# Fitting a minibinder to a bacterial nucleotidyl transferase domain

The target is a bacterial protein containing a polymerase nucleotidyl transferase domain, and the sequence used here may represent just one domain of it.

Target sequence: MSEPLIQKKIDEMVRRIVERFHPEKIILFGSHARGAAGPDSDVDLLVVMHVRGSRRQKATEIDLSLSDREIPLDLLVVTPEQFARERDMIGTVIRPAAHEGKVLYERAA

Starting minibinder, 90 residues: GVKYDMYSDGDHLEIRIAYDKKYKERFYSLKDPDYSGKYTKKEAKEELKKALKKAGVESEKDKKEILKNFDKVAKELPDNNKIDVYIYGK

Folding the sequences together gives this model.
Amino acid sequence: MSEPLIQKKIDEMVRRIVERFHPEKIILFGSHARGAAGPDSDVDLLVVMHVRGSRRQKATEIDLSLSDREIPLDLLVVTPEQFARERDMIGTVIRPAAHEGKVLYERAA
Amino acid sequence: GVKYDMYSDGDHLEIRIAYDKKYKERFYSLKDPDYSGKYTKKEAKEELKKALKKAGVESEKDKKEILKNFDKVAKELPDNNKIDVYIYGK
């Protein structure tokens, strides 16, 4: 699958997540954000959103809503408070996403 | 080298440790660990110390900061919750 087609698939997933789940921010990170993705690389998305329950269960819910996708996806959910707290903490998954990731969506202030 | 990170979902803390270079580009999508378990905070911290020692490229300052950040993240867990540790590339 070519890079422009992969980007179209990513953009469509982002649109669907925004429409249904109303996140604050979606960040592409990992190999696709660095331009180092291989043919089997997962798309890594960090979804920043308000959650009143399990963030892991919310991530599963979002992933299932995209089950018709044609590309591999690895999706994590964090709250805005967690994102703010952890974005500069060496060792967290959030720090490389915040510093090296590509913001694909951000709710207007 | 050794790759590691930590992710909290509010109720659980996950620590992923990958010792094999083949997992380097797929770290966040690893689904089938070679070993996994429910660790106390002390046990998970010791496992993280082992990974940092084997990594070899982290400065002592960075190692101390990573362990300090582990303590901060682990403190946010509800009492008595265990930490999920996933190990790849034995």
């Amino acid at each position: 699958m070519s890079e422009p087609l992969i980007q179209k698939k990513i953009d469509e997933m982002v649109r669907r997540i925004v429409e249904r789940f109303h996140p604050e921010k979606i960040i592409l990170f990992g190999s696709h954000a660095r331009g180092a993705a291989g043919p089997d690389s997962d798309v890594d998305l960090l979804v920043v959103m308000h959650v009143r329950g399990s963030r892991r269960q919310k991530a599963t819910e979002i992933d299932l809503s995209l089950s018709d996708r044609e590309i591999p996806l690895d999706l994590l959910v964090v709250t805005p408070e967690q994102f703010a707290r952890e974005r500069d903490m060496i060792g967290t998954v959030i720090r490389p996403a915040a510093h090296e990731g590509k913001v694909l969506y951000e709710r207007a202030a | 080298g050794v790759k590691y990170d930590m992710y909290s979902d509010g109720d659980h803390l996950e620590i992923r440790i990958a010792y094999d270079k083949k997992y380097k580009e797929r770290f966040y999508s690893l689904k089938d660990p070679d070993y996994s378990g429910k660790y106390t905070k002390k046990e998970a911290k010791e496992e993280l110390k082992k990974a940092l020692k084997k990594a070899g490229v982290e400065s002592e300052k960075d190692k101390k900061e990573i362990l300090k950040n582990f303590d901060k993240v682990a403190k946010e867990l509800p009492d008595n919750n265990k930490i999920d540790v996933y190990i790849y590339g034995k």

The site on the target combines nonpolar and charged surfaces. A strand carries L76, V77 and V78, and a loop running from M89 to T92 leads to the helical V93. Helices supply the positive charges of R34, R55 and R56, while D42, D44 and D74 provide acidic groups.

The starting binder meets this site with its first strand, a loop and its second helix, with further contacts from two other strands. Each step mutates the running best, initially this design, and is compared with it. All structures and binding outcomes here come from computation, not measurement.

## Step 1: Y7→R + V73→W

Binder Y7, in the first strand, rests against target L76 and V93 and hydrogen-bonds to the backbone of V77. Binder V73, in the second helix, only grazes target E86, M89 and T92. The variant ranks far worse than the start and has no reliable pose. Charge on a nonpolar patch or the bulk of tryptophan could be responsible.

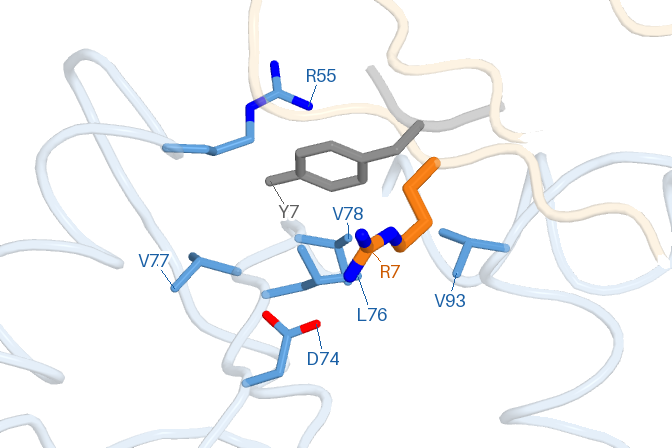
Y7→R, with the old side chain gray, the new one orange, and target residues including L76, V77 and V93 blue. Throughout, dashed lines are the polar contacts of just the one model drawn; the discussion ignores those that don't recur across predictions.

## Step 2: D9→N + N69→L

First-strand D9 forms a salt bridge with target R56, and its backbone hydrogen-bonds to R55. Binder N69, in the second helix, lies against target M89 and bonds to the I90 backbone. Together the mutations score far below the start, and the complex cannot be modelled with confidence. One removes a charge and the other a hydrogen-bonding amide, so either loss might matter.

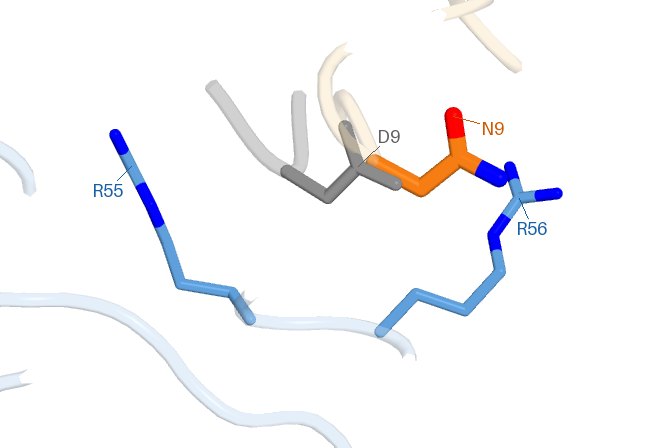
D9→N beside target R55 and R56.

## Step 3: D5→H + Y28→N

First-strand D5 contacts target V93, while Y28, in the binder's loop, sits against target F29, D74 and V93. The ranking is essentially unchanged, and the start is retained. H5 still reaches target V93, whereas N28 only brushes the surface. Neither the charge at 5 nor the ring at 28 seems essential here.

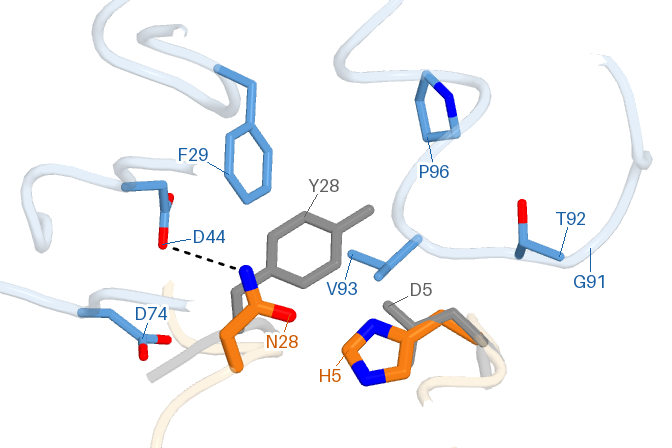
Y28→N and D5→H with target residues including F29, D44, D74 and V93.

## Step 4: Y7→A + D84→L

Alanine replaces the tyrosine that covers target L76 and V93, and leucine replaces a fourth-strand aspartate paired with target R56. This design ranks much worse, with no dependable placement on the target. Lost nonpolar contact and a lost salt bridge are both plausible causes.

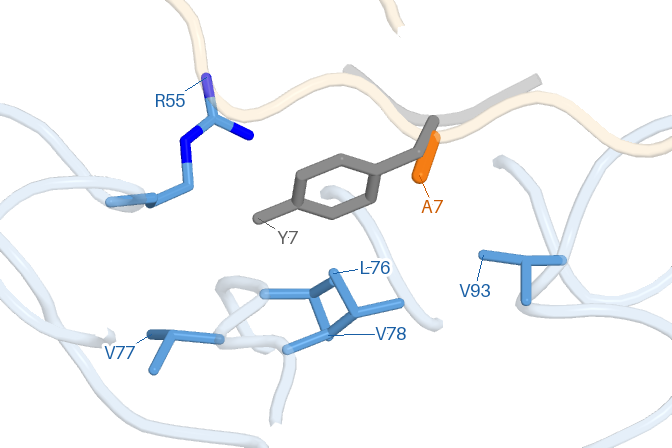
Y7→A near target R55, L76, V77, V78 and V93.

## Step 5: Y7→M + N69→L

Binder Y7 and N69 each combine packing with a hydrogen bond to the target's backbone, at V77 and I90 respectively. Their replacements score far below the start and leave the pose uncertain. Methionine and leucine side chains cannot make those bonds, which suggests that hydrophobicity alone is insufficient at one or both positions.

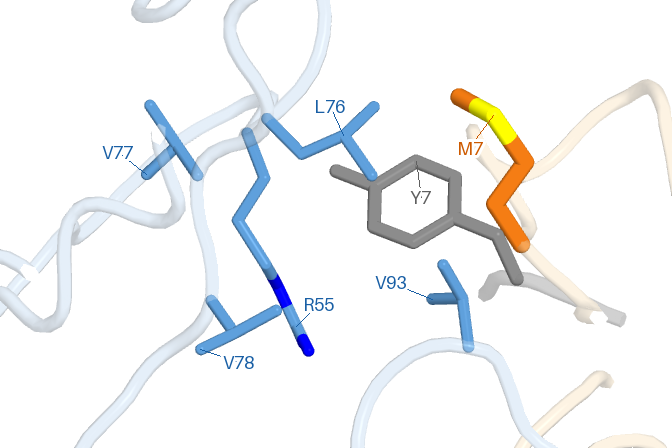
Y7→M among target residues including L76, V77 and V93.

## Step 6: H12→Y

H12, in the binder's second strand, makes only glancing contact with target R56. Tyrosine ranks better, and the variant becomes the running best.

Y12 lies against R56, and its larger ring probably offers a broader surface for the arginine's flat guanidinium group and aliphatic stem. Elsewhere, binder D9 gains contact with target R55 and a hydrogen bond to the R56 backbone, and binder Y4 settles against target G91. This single mutation thus appears to improve the fit beyond its own position.

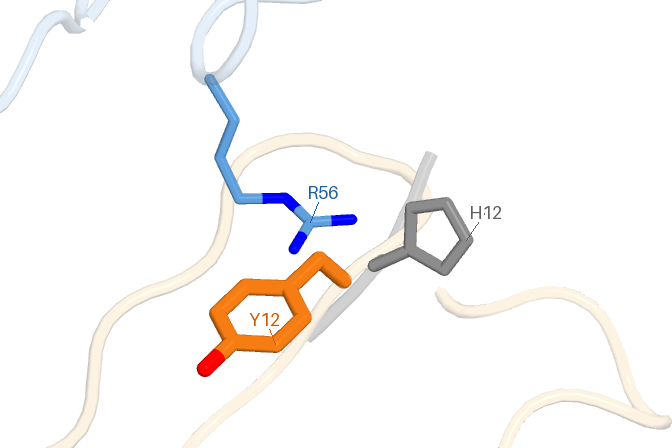
H12→Y next to target R56.

## Step 7: M6→Y

The backbone of first-strand M6 hydrogen-bonds to the target's backbone at G91 and V93, and the residue nestles against G91 and T92. With tyrosine here, the design scores far below the running best. No trustworthy pose emerges. A rigid ring may not fit where flexible methionine does, and could push the paired backbones apart.

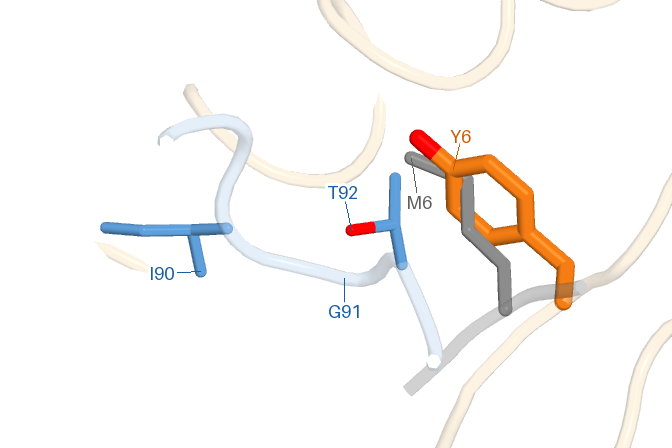
M6→Y alongside target I90, G91 and T92.

## Step 8: E25→Y + N69→V

E25, in the binder's loop, leans on target R34 and forms a salt bridge with it, while binder N69 engages target M89 and I90. The pair of mutations ranks far worse, and the binding geometry is unresolved. Losing either the charge pair or the bond to the I90 backbone could contribute, as could valine's weak preference for helices.

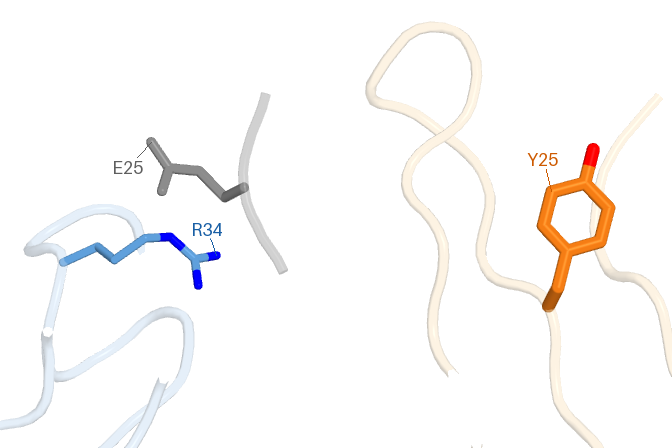
E25→Y beside target R34.

## Step 9: Y4→T + Y28→V

In the running best, first-strand Y4 contacts target G91, and binder Y28 only skims target D74. The result scores far below that design. T4 scarcely reaches target G91 and T92, and V28 has no lasting contact. Binder D9 loses its bond to the target's R56 backbone, although binder E76 gains a salt bridge with target R85. The small, branched replacements may support the binder's shape less well, since the old contacts seem too modest to explain the drop.

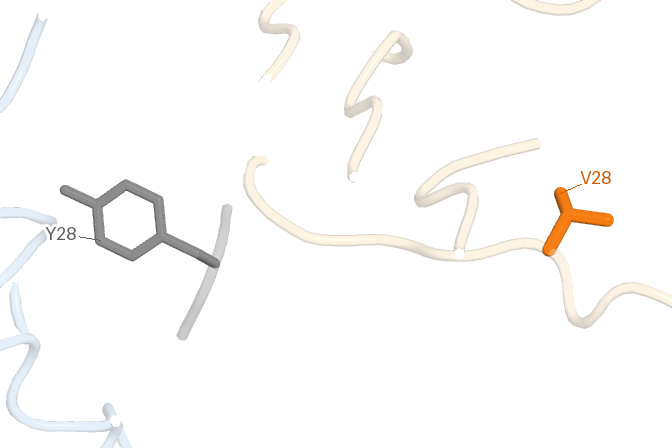
Y28→V, with no target residue close enough to be drawn.

## Step 10: R26→M

Binder R26, another loop residue, lightly touches target F29. Methionine ranks far worse and yields no credible pose. So faint an original contact does not explain so large an effect.

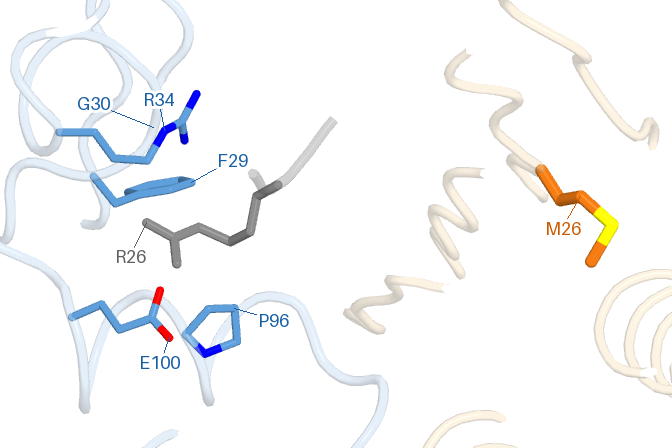
R26→M with target F29, G30, R34, P96 and E100.

## Step 11: Y7→E + E25→D

These mutations replace the ring lying on target L76 and V93 and shorten the acid paired with target R34. The variant scores far below the running best. The binder shifts, neither new residue holds a steady contact, and binder D9 loses its bond to the target's R56 backbone. A carboxylate is probably costly to bury against nonpolar residues, but this step cannot separate the two mutations.

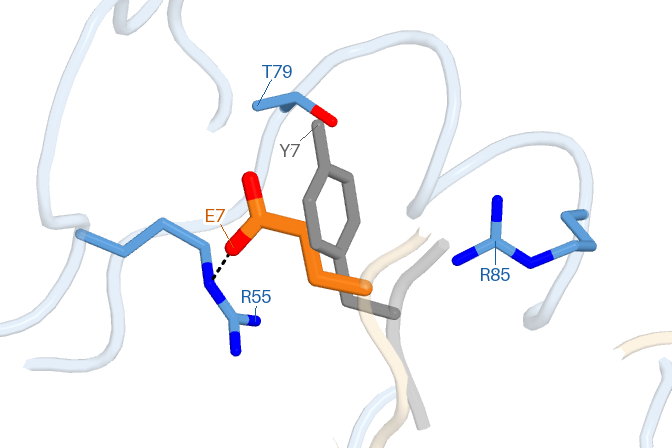
Y7→E with target R55, T79 and R85, the old binder laid onto the new pose.

## Step 12: E25→D + V73→L

Binder E25 pairs with target R34, and binder V73 only just reaches target E86 and M89. This combination scores above the running best, so both mutations are carried forward with Y12.

D25 keeps the salt bridge, and L73 packs against target M89, plausibly because leucine extends farther than valine. Binder D9 gains a salt bridge with target R55 and now bonds to that residue's backbone, giving up the bond from its own. Packing of binder Y4 on target G91 and of binder M6 on target T92 is lost. Neither mutation can be credited alone, but the tolerance of D25 points to Y7→E as the likelier problem in step 11.

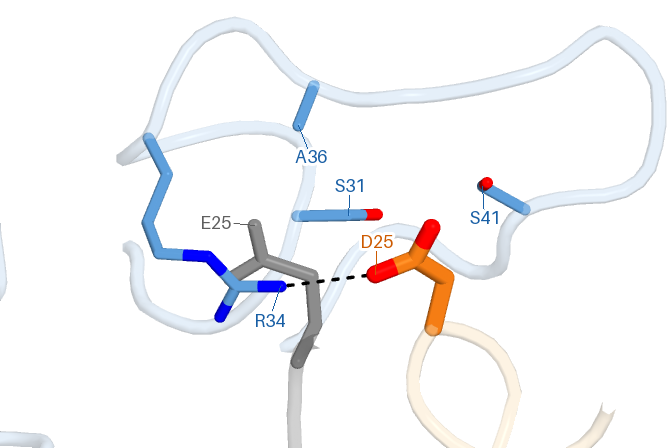
E25→D near target S31, R34, A36 and S41.

## Step 13: R26→H + N69→F

Binder R26 now rests on target D40 and bonds to its backbone, while binder N69 still holds target M89 and I90. The mutated design ranks much worse and cannot be placed reliably. Phenylalanine, like leucine and valine, lacks the amide that bonds to I90. That loss is a plausible common cause, though each of these variants carries a second mutation.

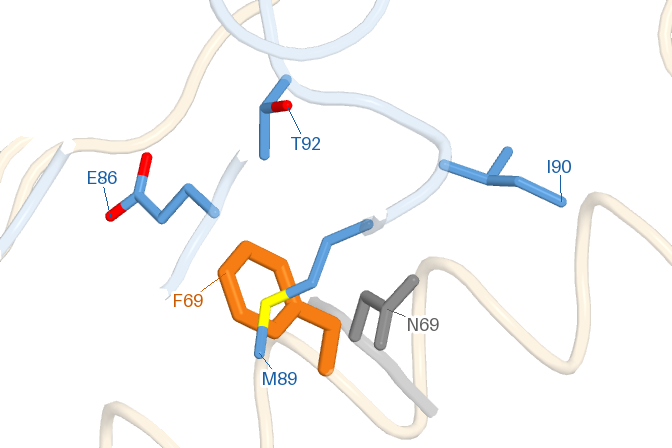
N69→F among target E86, M89, I90 and T92.

## Step 14: R26→N

Here the arginine touching target D40 is replaced on its own. Asparagine scores about level with the running best, which keeps R26. N26 has no persistent partner, but hydrogen bonds appear from binder S8 to target Q82 and E86, and from binder S29 to target D44. These may offset the loss. Why methionine fares so differently, in an earlier background, remains unclear.

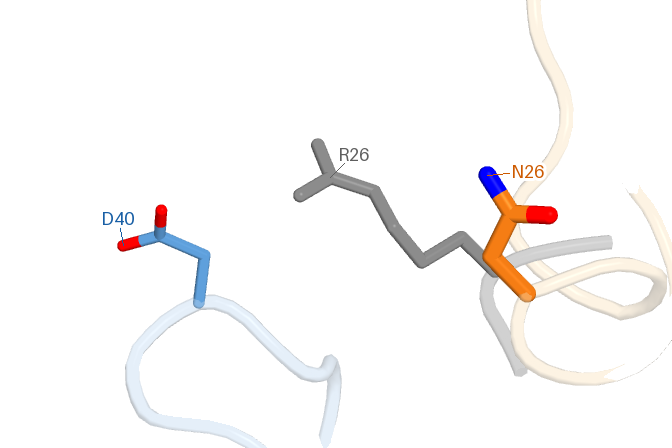
R26→N beside target D40.

## Step 15: Y7→E + K54→E

Binder Y7 now touches target R56 as well as L76 and V93, and retains its bond to V77. K54, in the binder's first helix, has no steady target partner. The double mutant ranks far worse.

E7 keeps only the V93 contact, and E54 stays out of the interface. Binder D9 loses its bonds to the target's R55 and R56 backbones and its R56 salt bridge. Y7→E is the likelier cause, although an indirect effect of the charge reversal at 54 is possible.

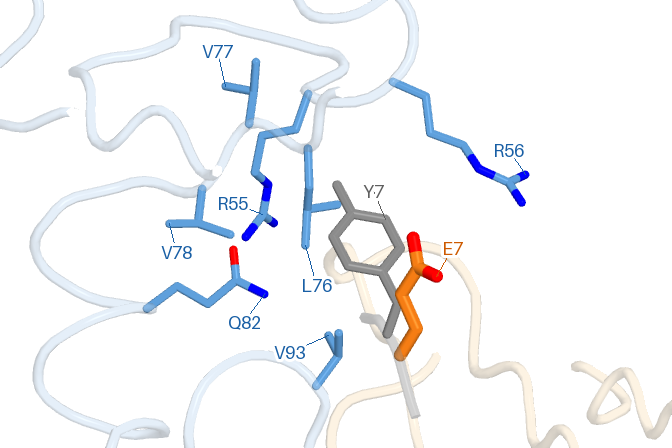
Y7→E with target residues including R56, L76, V77 and V93.

## Step 16: L73→Y

Binder L73 sits against target M89. Tyrosine in its place scores far below the running best. Y73 hydrogen-bonds to target E86 and contacts E86 and T92 instead of M89. Meanwhile binder Y7 parts from target R56, and binder D9 loses its salt bridge and hydrogen bond to target R55. The larger ring seems to make its local contacts at the expense of the first strand's fit.

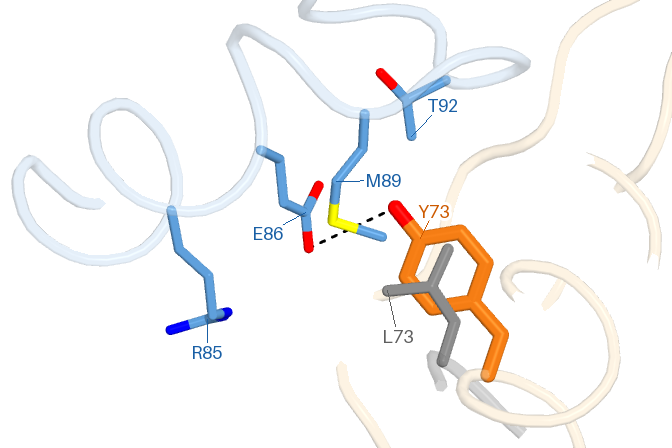
L73→Y near target R85, E86, M89 and T92.

## Step 17: D25→A

Binder D25 forms a salt bridge with target R34. The alanine variant ranks worse and is set aside. The pose moves, bringing A25 against target D42 and D74, binder R26 against target D74, and binder M6 against target T92. The acid probably helps position the loop, a role the new contacts do not appear to replace.

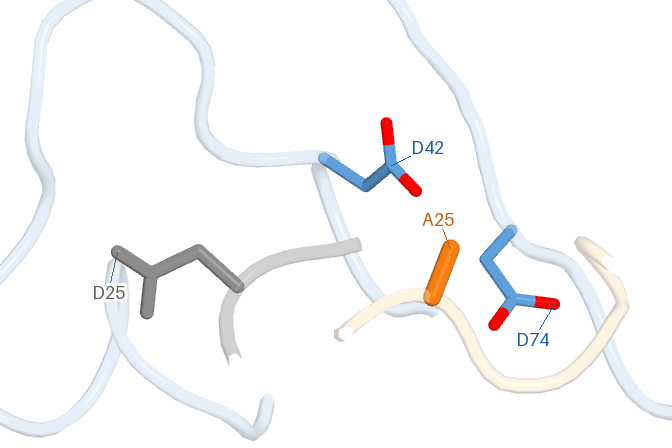
D25→A with target D42 and D74.

## Step 18: Y4→F + Y28→H

At this point binder Y4 merely grazes target G91, and binder Y28 lies against target D42 and D44. The variant ranks better and takes over as the running best.

F4 remains marginal to the interface, while H28 contacts target D74. Binder S8 gains hydrogen bonds to target Q82 and E86, and the backbone of binder S29 bonds to target D42. A compact polar ring may suit this acidic patch, and phenylalanine preserves the aromatic bulk removed in step 9, but their contributions cannot be separated.

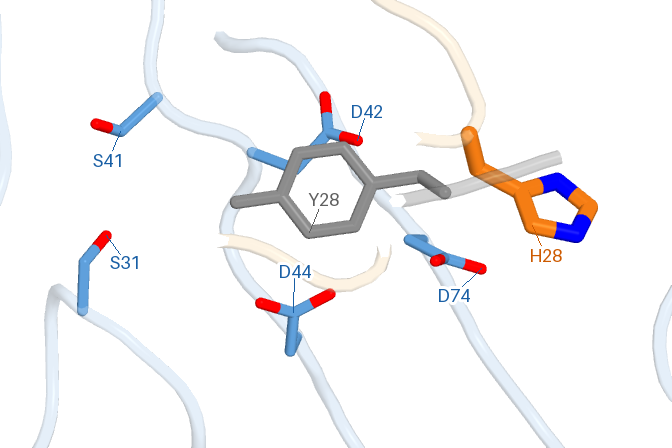
Y28→H among target S31, S41, D42, D44 and D74.

## Step 19: Y7→E + L73→V

Binder Y7 spans target R56, L76 and V93 and bonds to V77, while binder L73 meets target M89. Mutating both gives a design that scores far below the running best. E7 touches L76 and V93 but lacks the V77 bond, and V73 hardly reaches M89. Hydrogen bonds from binder S8 to target Q82 and from binder D9 to target S54 also disappear. Both a poorly placed charge and a shorter helix side chain may contribute.

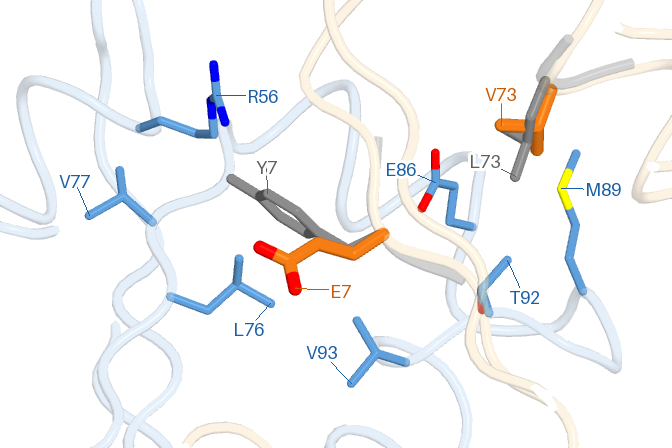
Y7→E and L73→V with target residues including L76, V77, M89 and V93.

## The resulting design

The best design overall comes from step 18 and carries Y4→F + H12→Y + E25→D + Y28→H + V73→L. It ranks far better than the start, and its interface is predicted with confidence.

Final sequence: GVKFDMYSDGDYLEIRIAYDKKYKDRFHSLKDPDYSGKYTKKEAKEELKKALKKAGVESEKDKKEILKNFDKLAKELPDNNKIDVYIYGK

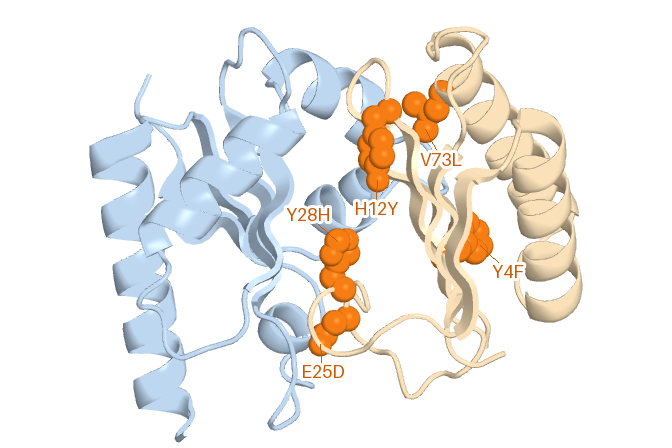
The whole final complex, with the target pale blue, the binder pale orange, and side chains that differ from the start as orange spheres.

## What this target wants from a binder

The predictions favor an interface built on the binder's first strand. M6 pairs its backbone with target G91 and V93. Y7 combines a ring for target L76 and V93 with a hydrogen bond to V77, and every replacement tried ranks far worse, though always alongside another mutation. An acid at 9 engages target R55 and R56, and tyrosine is preferred to histidine at 12, against R56.

In the second helix, the favored residues are asparagine at 69, bonding to the target's I90 backbone, and a medium-sized aliphatic leucine at 73, reaching target M89. In the binder's loop, the best model has aspartate at 25, now bonded to target S31 rather than paired with R34, and histidine at 28 against target D74. Binder R26 also forms a salt bridge with D74, although asparagine is tolerated there in an earlier design.

The predictions argue directly against tyrosine at 6 or 73, methionine at 26 and, less strongly, alanine at 25. Paired mutations also caution against replacing Y7, neutralizing D9, making position 69 nonpolar, or shrinking positions 4 and 28 together. Above all, they favor side chains that add contact while leaving the first strand's hydrogen bonds and salt bridges in place.